Target, an S-protein homolog from Hibiscus syriacus: MNPWAIRWVWLLSVTLVLAAGRSVFWDTNVEVIIYNDLEDKKDLTIHCKSKDDDLGVRVLSYKEYYDFQFKPHLFGRTLFFCRVTWNGKSHWFDVYRGDRDNGCYESDICVWNVRQNGPCTEILDVCYPWDT

Starting design, a 68-residue minibinder: ERRYTIEEAVEEMRRELAADPTLSEAERAYKLRRFERLVARKAEVLGMDSFTEAQLRRLMAIARQARR

Backbone model:
């Protein structure tokens, strides 16, 4: 992608703001939604953090979700990662990486379904198995 | 089972949001815009031109959970 394409995307965004009005700035936030989709229906403890923020610990019953919002860094440096724990097992995964997720494929909504073998993305239907 | 084009899916979401008296006008607009992006992107990435009812309801539930 050349520099003009970056500016072109910027110009399109500005145009949409003018056409859509004030609410477009709300759409620059990315929302991450993480579901407990464990097959054994156990409670899931989740703890999400970035370099600058600790979002705290939550316990999710089966099919419950945790969500949070943030504004991505302009240069793709945003990283959020979560520790998930159930049945005495703990695993880590990157829930948002600026270089991988592109505002979760430009929808501004990033949906993860945490399953026993690993977290799976809703949009791509891709699973990332836990490390051994 | 019944399938919905992207256009039909968006109209179904619009009707669902309009029927919910607990949502403000701004909340409806926000959730609808999120839904439109979500369905368009999922369709594009997976090469789909329509959705089953189960797929539609799942995406609608996700978009309703999105908050301003």
């Amino acid at each position: 992608m050349n520099p003009w394409a970056i500016r072109w995307v910027w110009l399109l965004s500005v145009t949409l703001v003018l056409a859509a009005g004030r609410s477009v700035f709300w759409d620059t936030n990315v929302e991450v939604i993480i579901y407990n989709d464990l097959e054994d229906k156990k409670d899931l403890t989740i703890h999400c953090k970035s370099k600058d923020d600790d979002l705290g610990v939550r316990v999710l019953s089966y099919k419950e979700y945790y969500d949070f919002q943030f504004k991505p860094h302009l240069f793709g440096r945003t990283l959020f990662f979560c520790r998930v724990t159930w049945n005495g097992k703990s695993h880590w995964f990157d829930v948002y990486r600026g270089d991988r997720d592109n505002g979760c494929y430009e929808s501004d909504i990033c949906v993860w379904n945490v399953r026993q073998n690993g977290p799976c993305t809703e949009i791509l239907d891709v699973c990332y198995p836990w490390d051994t | 089972e019944r399938r919905y084009t992207i256009e039909e899916a968006v109209e179904e979401m619009r009707r669902e949001l309009a029927a919910d008296p607990t949502l403000s006008e701004a909340e409806r607009a926000y959730k609808l815009r999120r839904f439109e992006r979500l369905v368009a992107r999922k369709a594009e990435v997976l090469g789909m031109d329509s959705f089953t009812e189960a797929q539609l309801r799942r995406l609608m539930a996700i978009a309703r959970q999105a908050r301003r």

The site combines target strand residues, including Glu31, Ile33, Tyr35, Tyr65, Asp67, Ile109, Val111 and Asn113, with loops around Tyr105 and Glu122 to Leu124. The binder meets it with helices 2 and 3 and its C-terminal loop. All structures and outcomes described here are computed, not measured.

Trial 1 changes Arg33 to Lys in helix 2, which is predicted to be tolerated. The arginine only grazes target Ser23 and the lysine finds no lasting partner, suggesting a peripheral position. The starting sequence remains the working design.

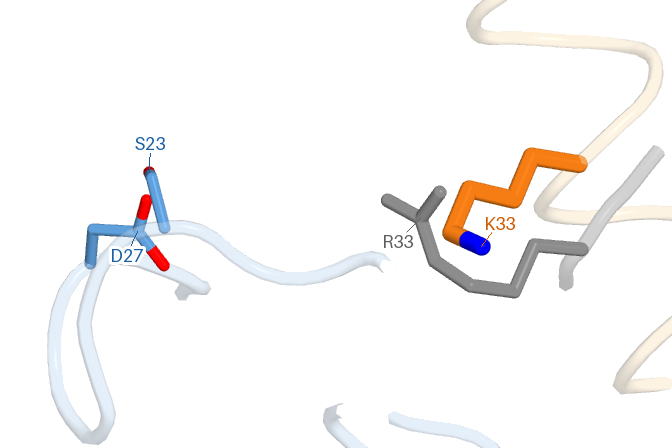
Arg33 to Lys near target Ser23 and Asp27, with the old side chain gray, the new one orange and target residues blue. Here and below, any dashes link polar atoms that lie close in one sampled model; the text follows the consensus of the predictions, so the two can differ.

In trial 2, Arg67 to His in the terminal loop underperforms in silico. The arginine forms a salt bridge with target Asp67, while its backbone hydrogen-bonds to target Glu31 and Gln69. The variant cannot be placed reliably, perhaps because the shorter, mostly neutral histidine cannot sustain that bridge. Arg67 stays.

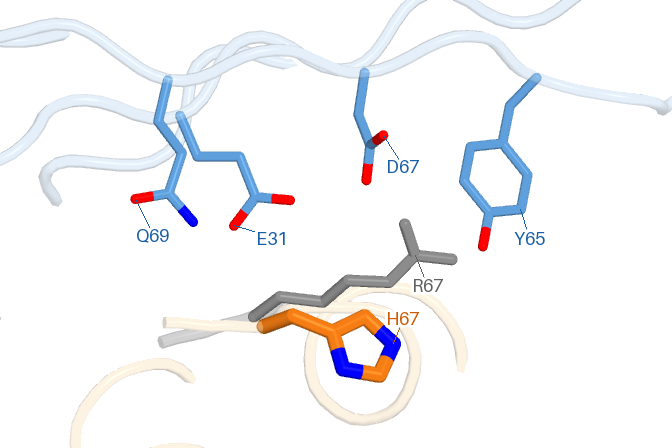
Arg67 to His, overlaid on the earlier pose, with target Glu31, Tyr65, Asp67 and Gln69.

Trial 3 mutates Arg58 to Phe in helix 3, and predicted binding is weaker. The arginine lies against target Tyr35, hydrogen-bonds to Asn113 and pairs with Glu122. Phenylalanine can make neither polar interaction, a likely reason why its binding mode is uncertain and the mutation is dropped.

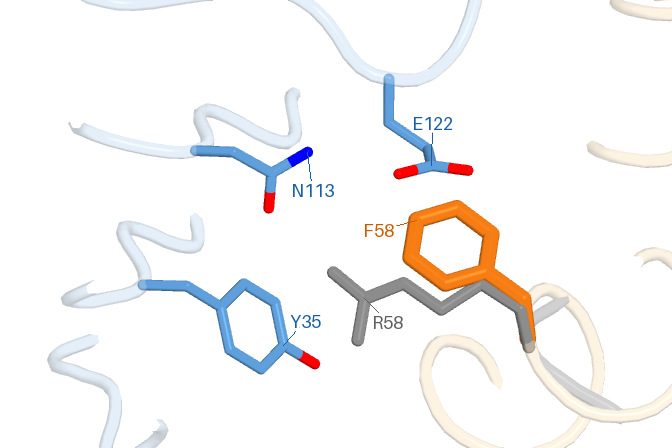
Arg58 to Phe, overlaid on the earlier pose, with target Tyr35, Asn113 and Glu122.

Trial 4 combines Tyr30 to Trp, Arg33 to Leu, Arg58 to Glu and Leu59 to Phe, and predicted affinity falls sharply. Originally Tyr30 rests on target Trp26, while Arg33 and Leu59 make only glancing contact. The variant has no dependable pose and is discarded. Placing a negative Glu58 near target Glu122 is a plausible cause, though the mutations cannot be separated.

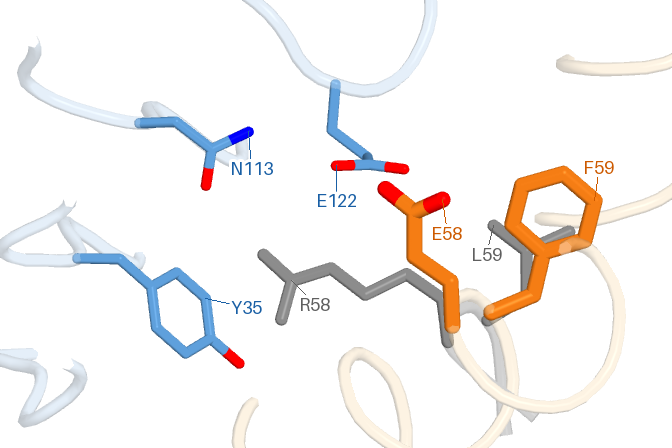
Arg58 to Glu and Leu59 to Phe, overlaid on the earlier pose, with target Tyr35, Asn113 and Glu122.

In trial 5, Ala66 to His in the terminal loop is predicted to be advantageous and enters the working design. Light contact with target Glu31 and Ile109 gives way to equally light contact with target Tyr65 and Asp67. The binder shifts, and its Arg67 loses the backbone hydrogen bond to target Gln69. These contacts do not explain the gain.

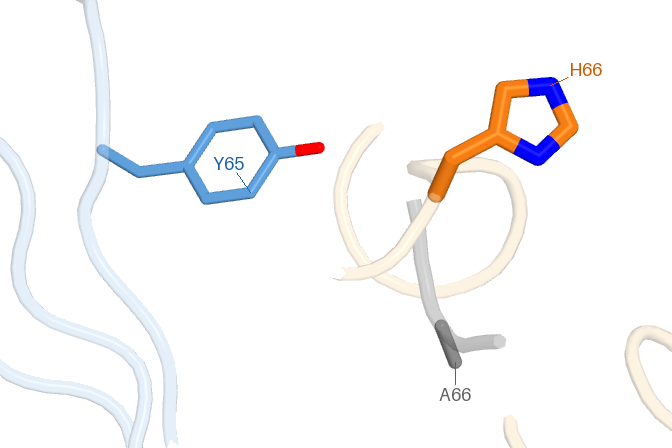
Ala66 to His near target Tyr65, with the old binder overlaid on the new pose.

Trial 6 changes the neighboring Gln65 to Lys, giving what is expected to be a weaker binder. The glutamine hydrogen-bonds to target Tyr35 and lies against target Ile33 and Tyr65. The variant's placement is uncertain, but lysine's flexible chain and compact tip may suit this partly aromatic surface less well than a flat group. It is not retained.

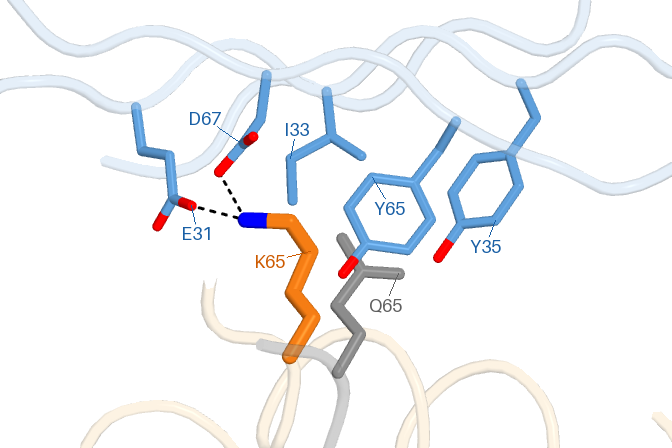
Gln65 to Lys, with target Glu31, Ile33, Tyr35, Tyr65 and Asp67.

Trial 7 pairs Arg41 to Ala with His66 to Gly, and the variant outperforms the working design in silico. In helix 2, Arg41 lies along target Tyr105 to Ser107, hydrogen-bonding to the Tyr105 backbone and pairing with Glu106. Alanine merely brushes Tyr105, Ser107 and Ile123, and Gly66 has no steady partner. However, binder Arg37 now meets target Ser107 and Val45 meets Tyr105, so removing bulk may let the helix settle better. Both mutations are kept, their separate contributions unknown.

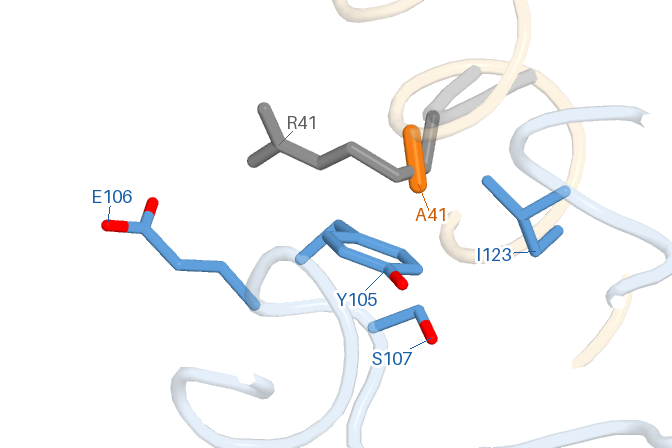
Arg41 to Ala, with target Tyr105, Glu106, Ser107 and Ile123.

In trial 8, Ala41 to Asp is predicted to be severely damaging. Aspartate makes more local contact than alanine, hydrogen-bonding to target Ser107 and the Glu106–Ser107 backbone. Yet binder Lys42 loses its salt bridge to target Glu122, and Leu46 leaves target Leu124. These losses, with a negative charge beside an acidic loop, probably outweigh the new bonds. Ala41 stays.

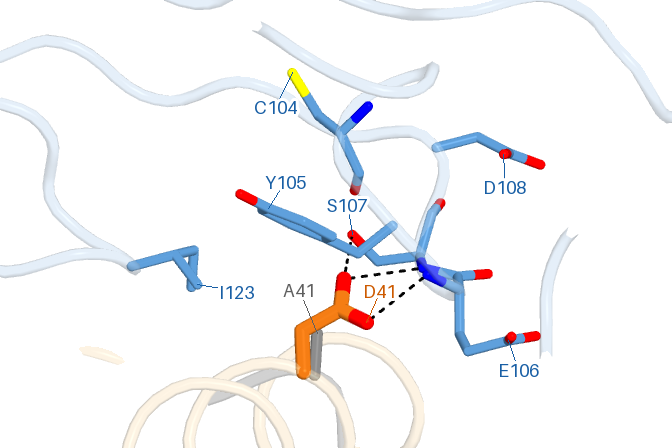
Ala41 to Asp, with target Cys104 through Asp108 and Ile123.

Trial 9 mutates Gln65 to His, and predicted affinity rises. Histidine preserves the hydrogen bond to target Tyr35 and lies against both that ring and target Tyr65, consistent with a flat, polar group suiting this patch. The binder's Gly66 backbone also gains a hydrogen bond to target Tyr65, and Arg67 engages target Gln69. This becomes the working design.

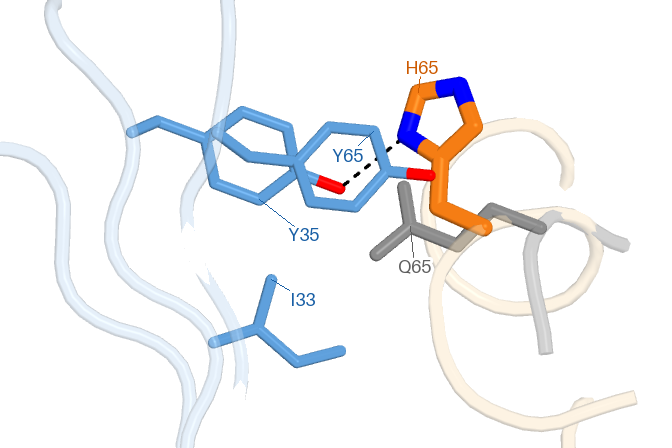
Gln65 to His, with target Ile33, Tyr35 and Tyr65.

Trial 10, Glu44 to Lys in helix 2, leaves predicted binding about the same. The glutamate has no regular partner, whereas lysine forms a salt bridge with target Glu106. That bridge may be worth little at the interface edge, or be offset by binder Arg67 releasing target Gln69. The mutation is not carried forward.

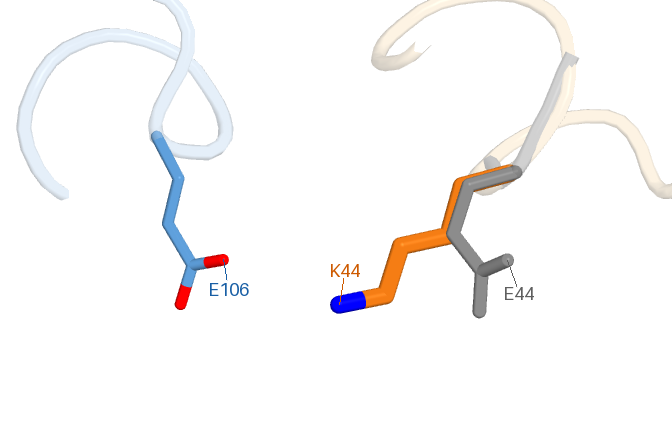
Glu44 to Lys, with target Glu106.

In trial 11, Arg58 to His underperforms by a wide margin in silico. Histidine hydrogen-bonds to target Glu122, but the salt bridge and the contacts with target Tyr35 and Asn113 disappear. Binder Arg67 also releases target Gln69, and new contacts from Tyr30 and Leu38 do not compensate. Position 58 appears to need arginine's reach and charge, and keeps it.

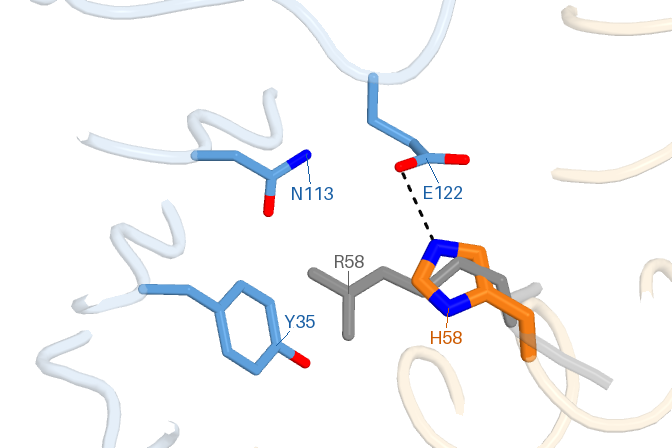
Arg58 to His, with target Tyr35, Asn113 and Glu122.

Trial 12 combines Tyr30 to His, Arg33 to Ser, Val45 to Ala and His65 to Arg, and predicted binding is stronger. Positions 30 and 33 have no persistent contact before or after. Ala45 gives up most of valine's packing against target Tyr105, Ile123 and Leu124, while binder Leu38 gains contact with Ile123 and Arg67 loses target Gln69. Arg65 trades the Tyr35 hydrogen bond for salt bridges to target Glu31 and Asp67, and lies against target Ile33 and Tyr65. Its flat, charged tip could offer a fit that lysine lacks, but no mutation can be credited alone. All four join the working design.

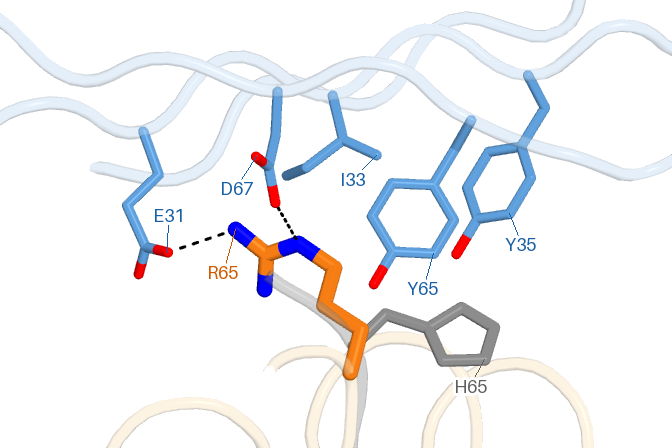
His65 to Arg, with target Glu31, Ile33, Tyr35, Tyr65 and Asp67.

Trial 13 shortens Leu38 to Val, and the result is expected to be a much weaker binder. Leucine extends from helix 2 to target Ile109 and Ile123. The variant lacks a trustworthy pose, possibly because valine cannot span this hydrophobic patch and is less favorable in a helix. Leu38 is retained.

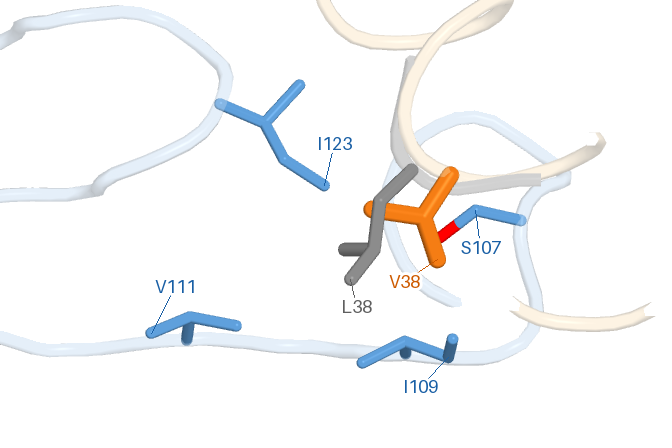
Leu38 to Val, overlaid on the earlier pose, with target Ser107, Ile109, Val111 and Ile123.

In trial 14, Ile62 to Met together with Arg65 to Tyr lowers predicted affinity steeply. Ile62, in helix 3, nestles against target Tyr35, Val111 and Glu122, where flexible methionine may fit less snugly. Tyrosine cannot replace the salt bridges of Arg65. With the binding mode unresolved, either mutation could be responsible, and neither is kept.

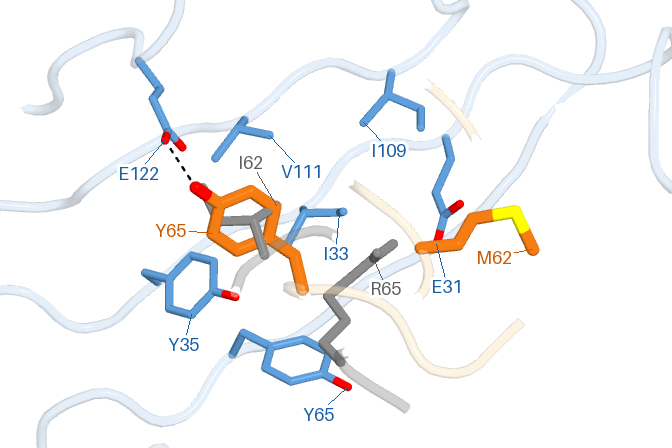
Arg65 to Tyr and Ile62 to Met, with target Glu31, Ile33, Tyr35, Tyr65, Ile109, Val111 and Glu122.

Trial 15 enlarges Ala41 to Ile, which is predicted to be highly damaging. Isoleucine adds target Tyr105 to alanine's contact with Ile123, but the binder moves. Despite some new packing, binder Leu46 loses target Leu124, Ile62 loses Tyr35 and Arg65 loses its bridge to Glu31. As with aspartate, a larger residue here seems to disturb contacts elsewhere, and alanine remains.

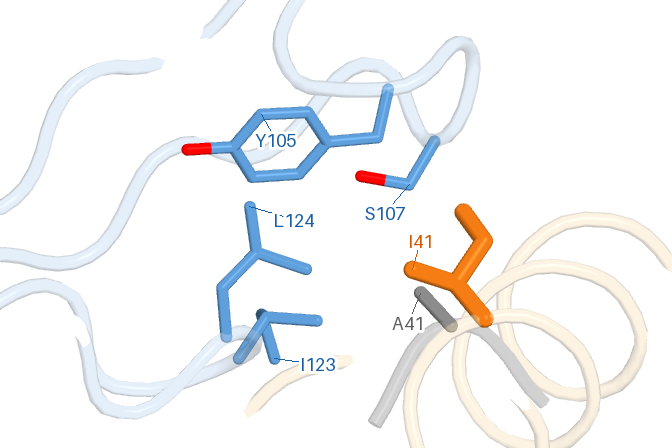
Ala41 to Ile, with target Tyr105, Ser107, Ile123 and Leu124.

Trial 16 changes Lys42 to His, and predicted binding is far weaker. From helix 2, lysine runs along target Ile123, hydrogen-bonds to the Glu122 backbone and forms salt bridges with Glu122 and Asp125. The variant cannot be positioned with confidence, plausibly because histidine lacks the necessary length and charge. Lys42 stays.

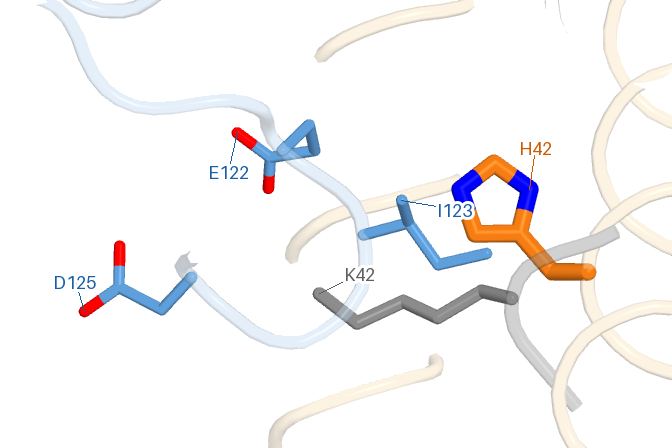
Lys42 to His, with target Glu122, Ile123 and Asp125.

The best design overall comes from trial 12 and carries His30, Ser33, Ala41, Ala45, Arg65 and Gly66. It far outperforms the starting design in silico, with a confidently predicted interface.

Final design: ERRYTIEEAVEEMRRELAADPTLSEAERAHKLSRFERLVAAKAEALGMDSFTEAQLRRLMAIARRGRR

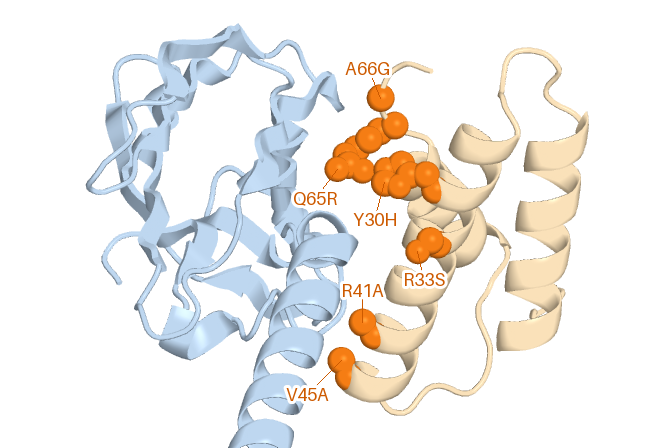
The final complex, with the target pale blue, the binder pale orange and side chains that differ from the start as orange spheres.

Against this target, the predictions favor long, positive side chains facing acidic residues: binder Lys42 at target Glu122 and Asp125, and Arg58 at target Glu122, Asn113 and Tyr35. Binder Arg34 and Arg37 add contacts around target Glu31 and Ser107, though neither is varied. Hydrophobic packing comes from binder Leu38 on target Ile109 and Ile123, Leu46 on Leu124, and Ile62 on Tyr35 and Val111. Position 41 appears best kept small. In the terminal loop, the favored arrangement is a flat, hydrogen-bonding histidine or arginine at 65, followed by glycine and arginine. The predictions argue against shortening Leu38, putting rings in place of Lys42, Arg58 or Arg67, using lysine at 65, or adding bulk or negative charge at 41, where extra local contacts come at the expense of the wider interface.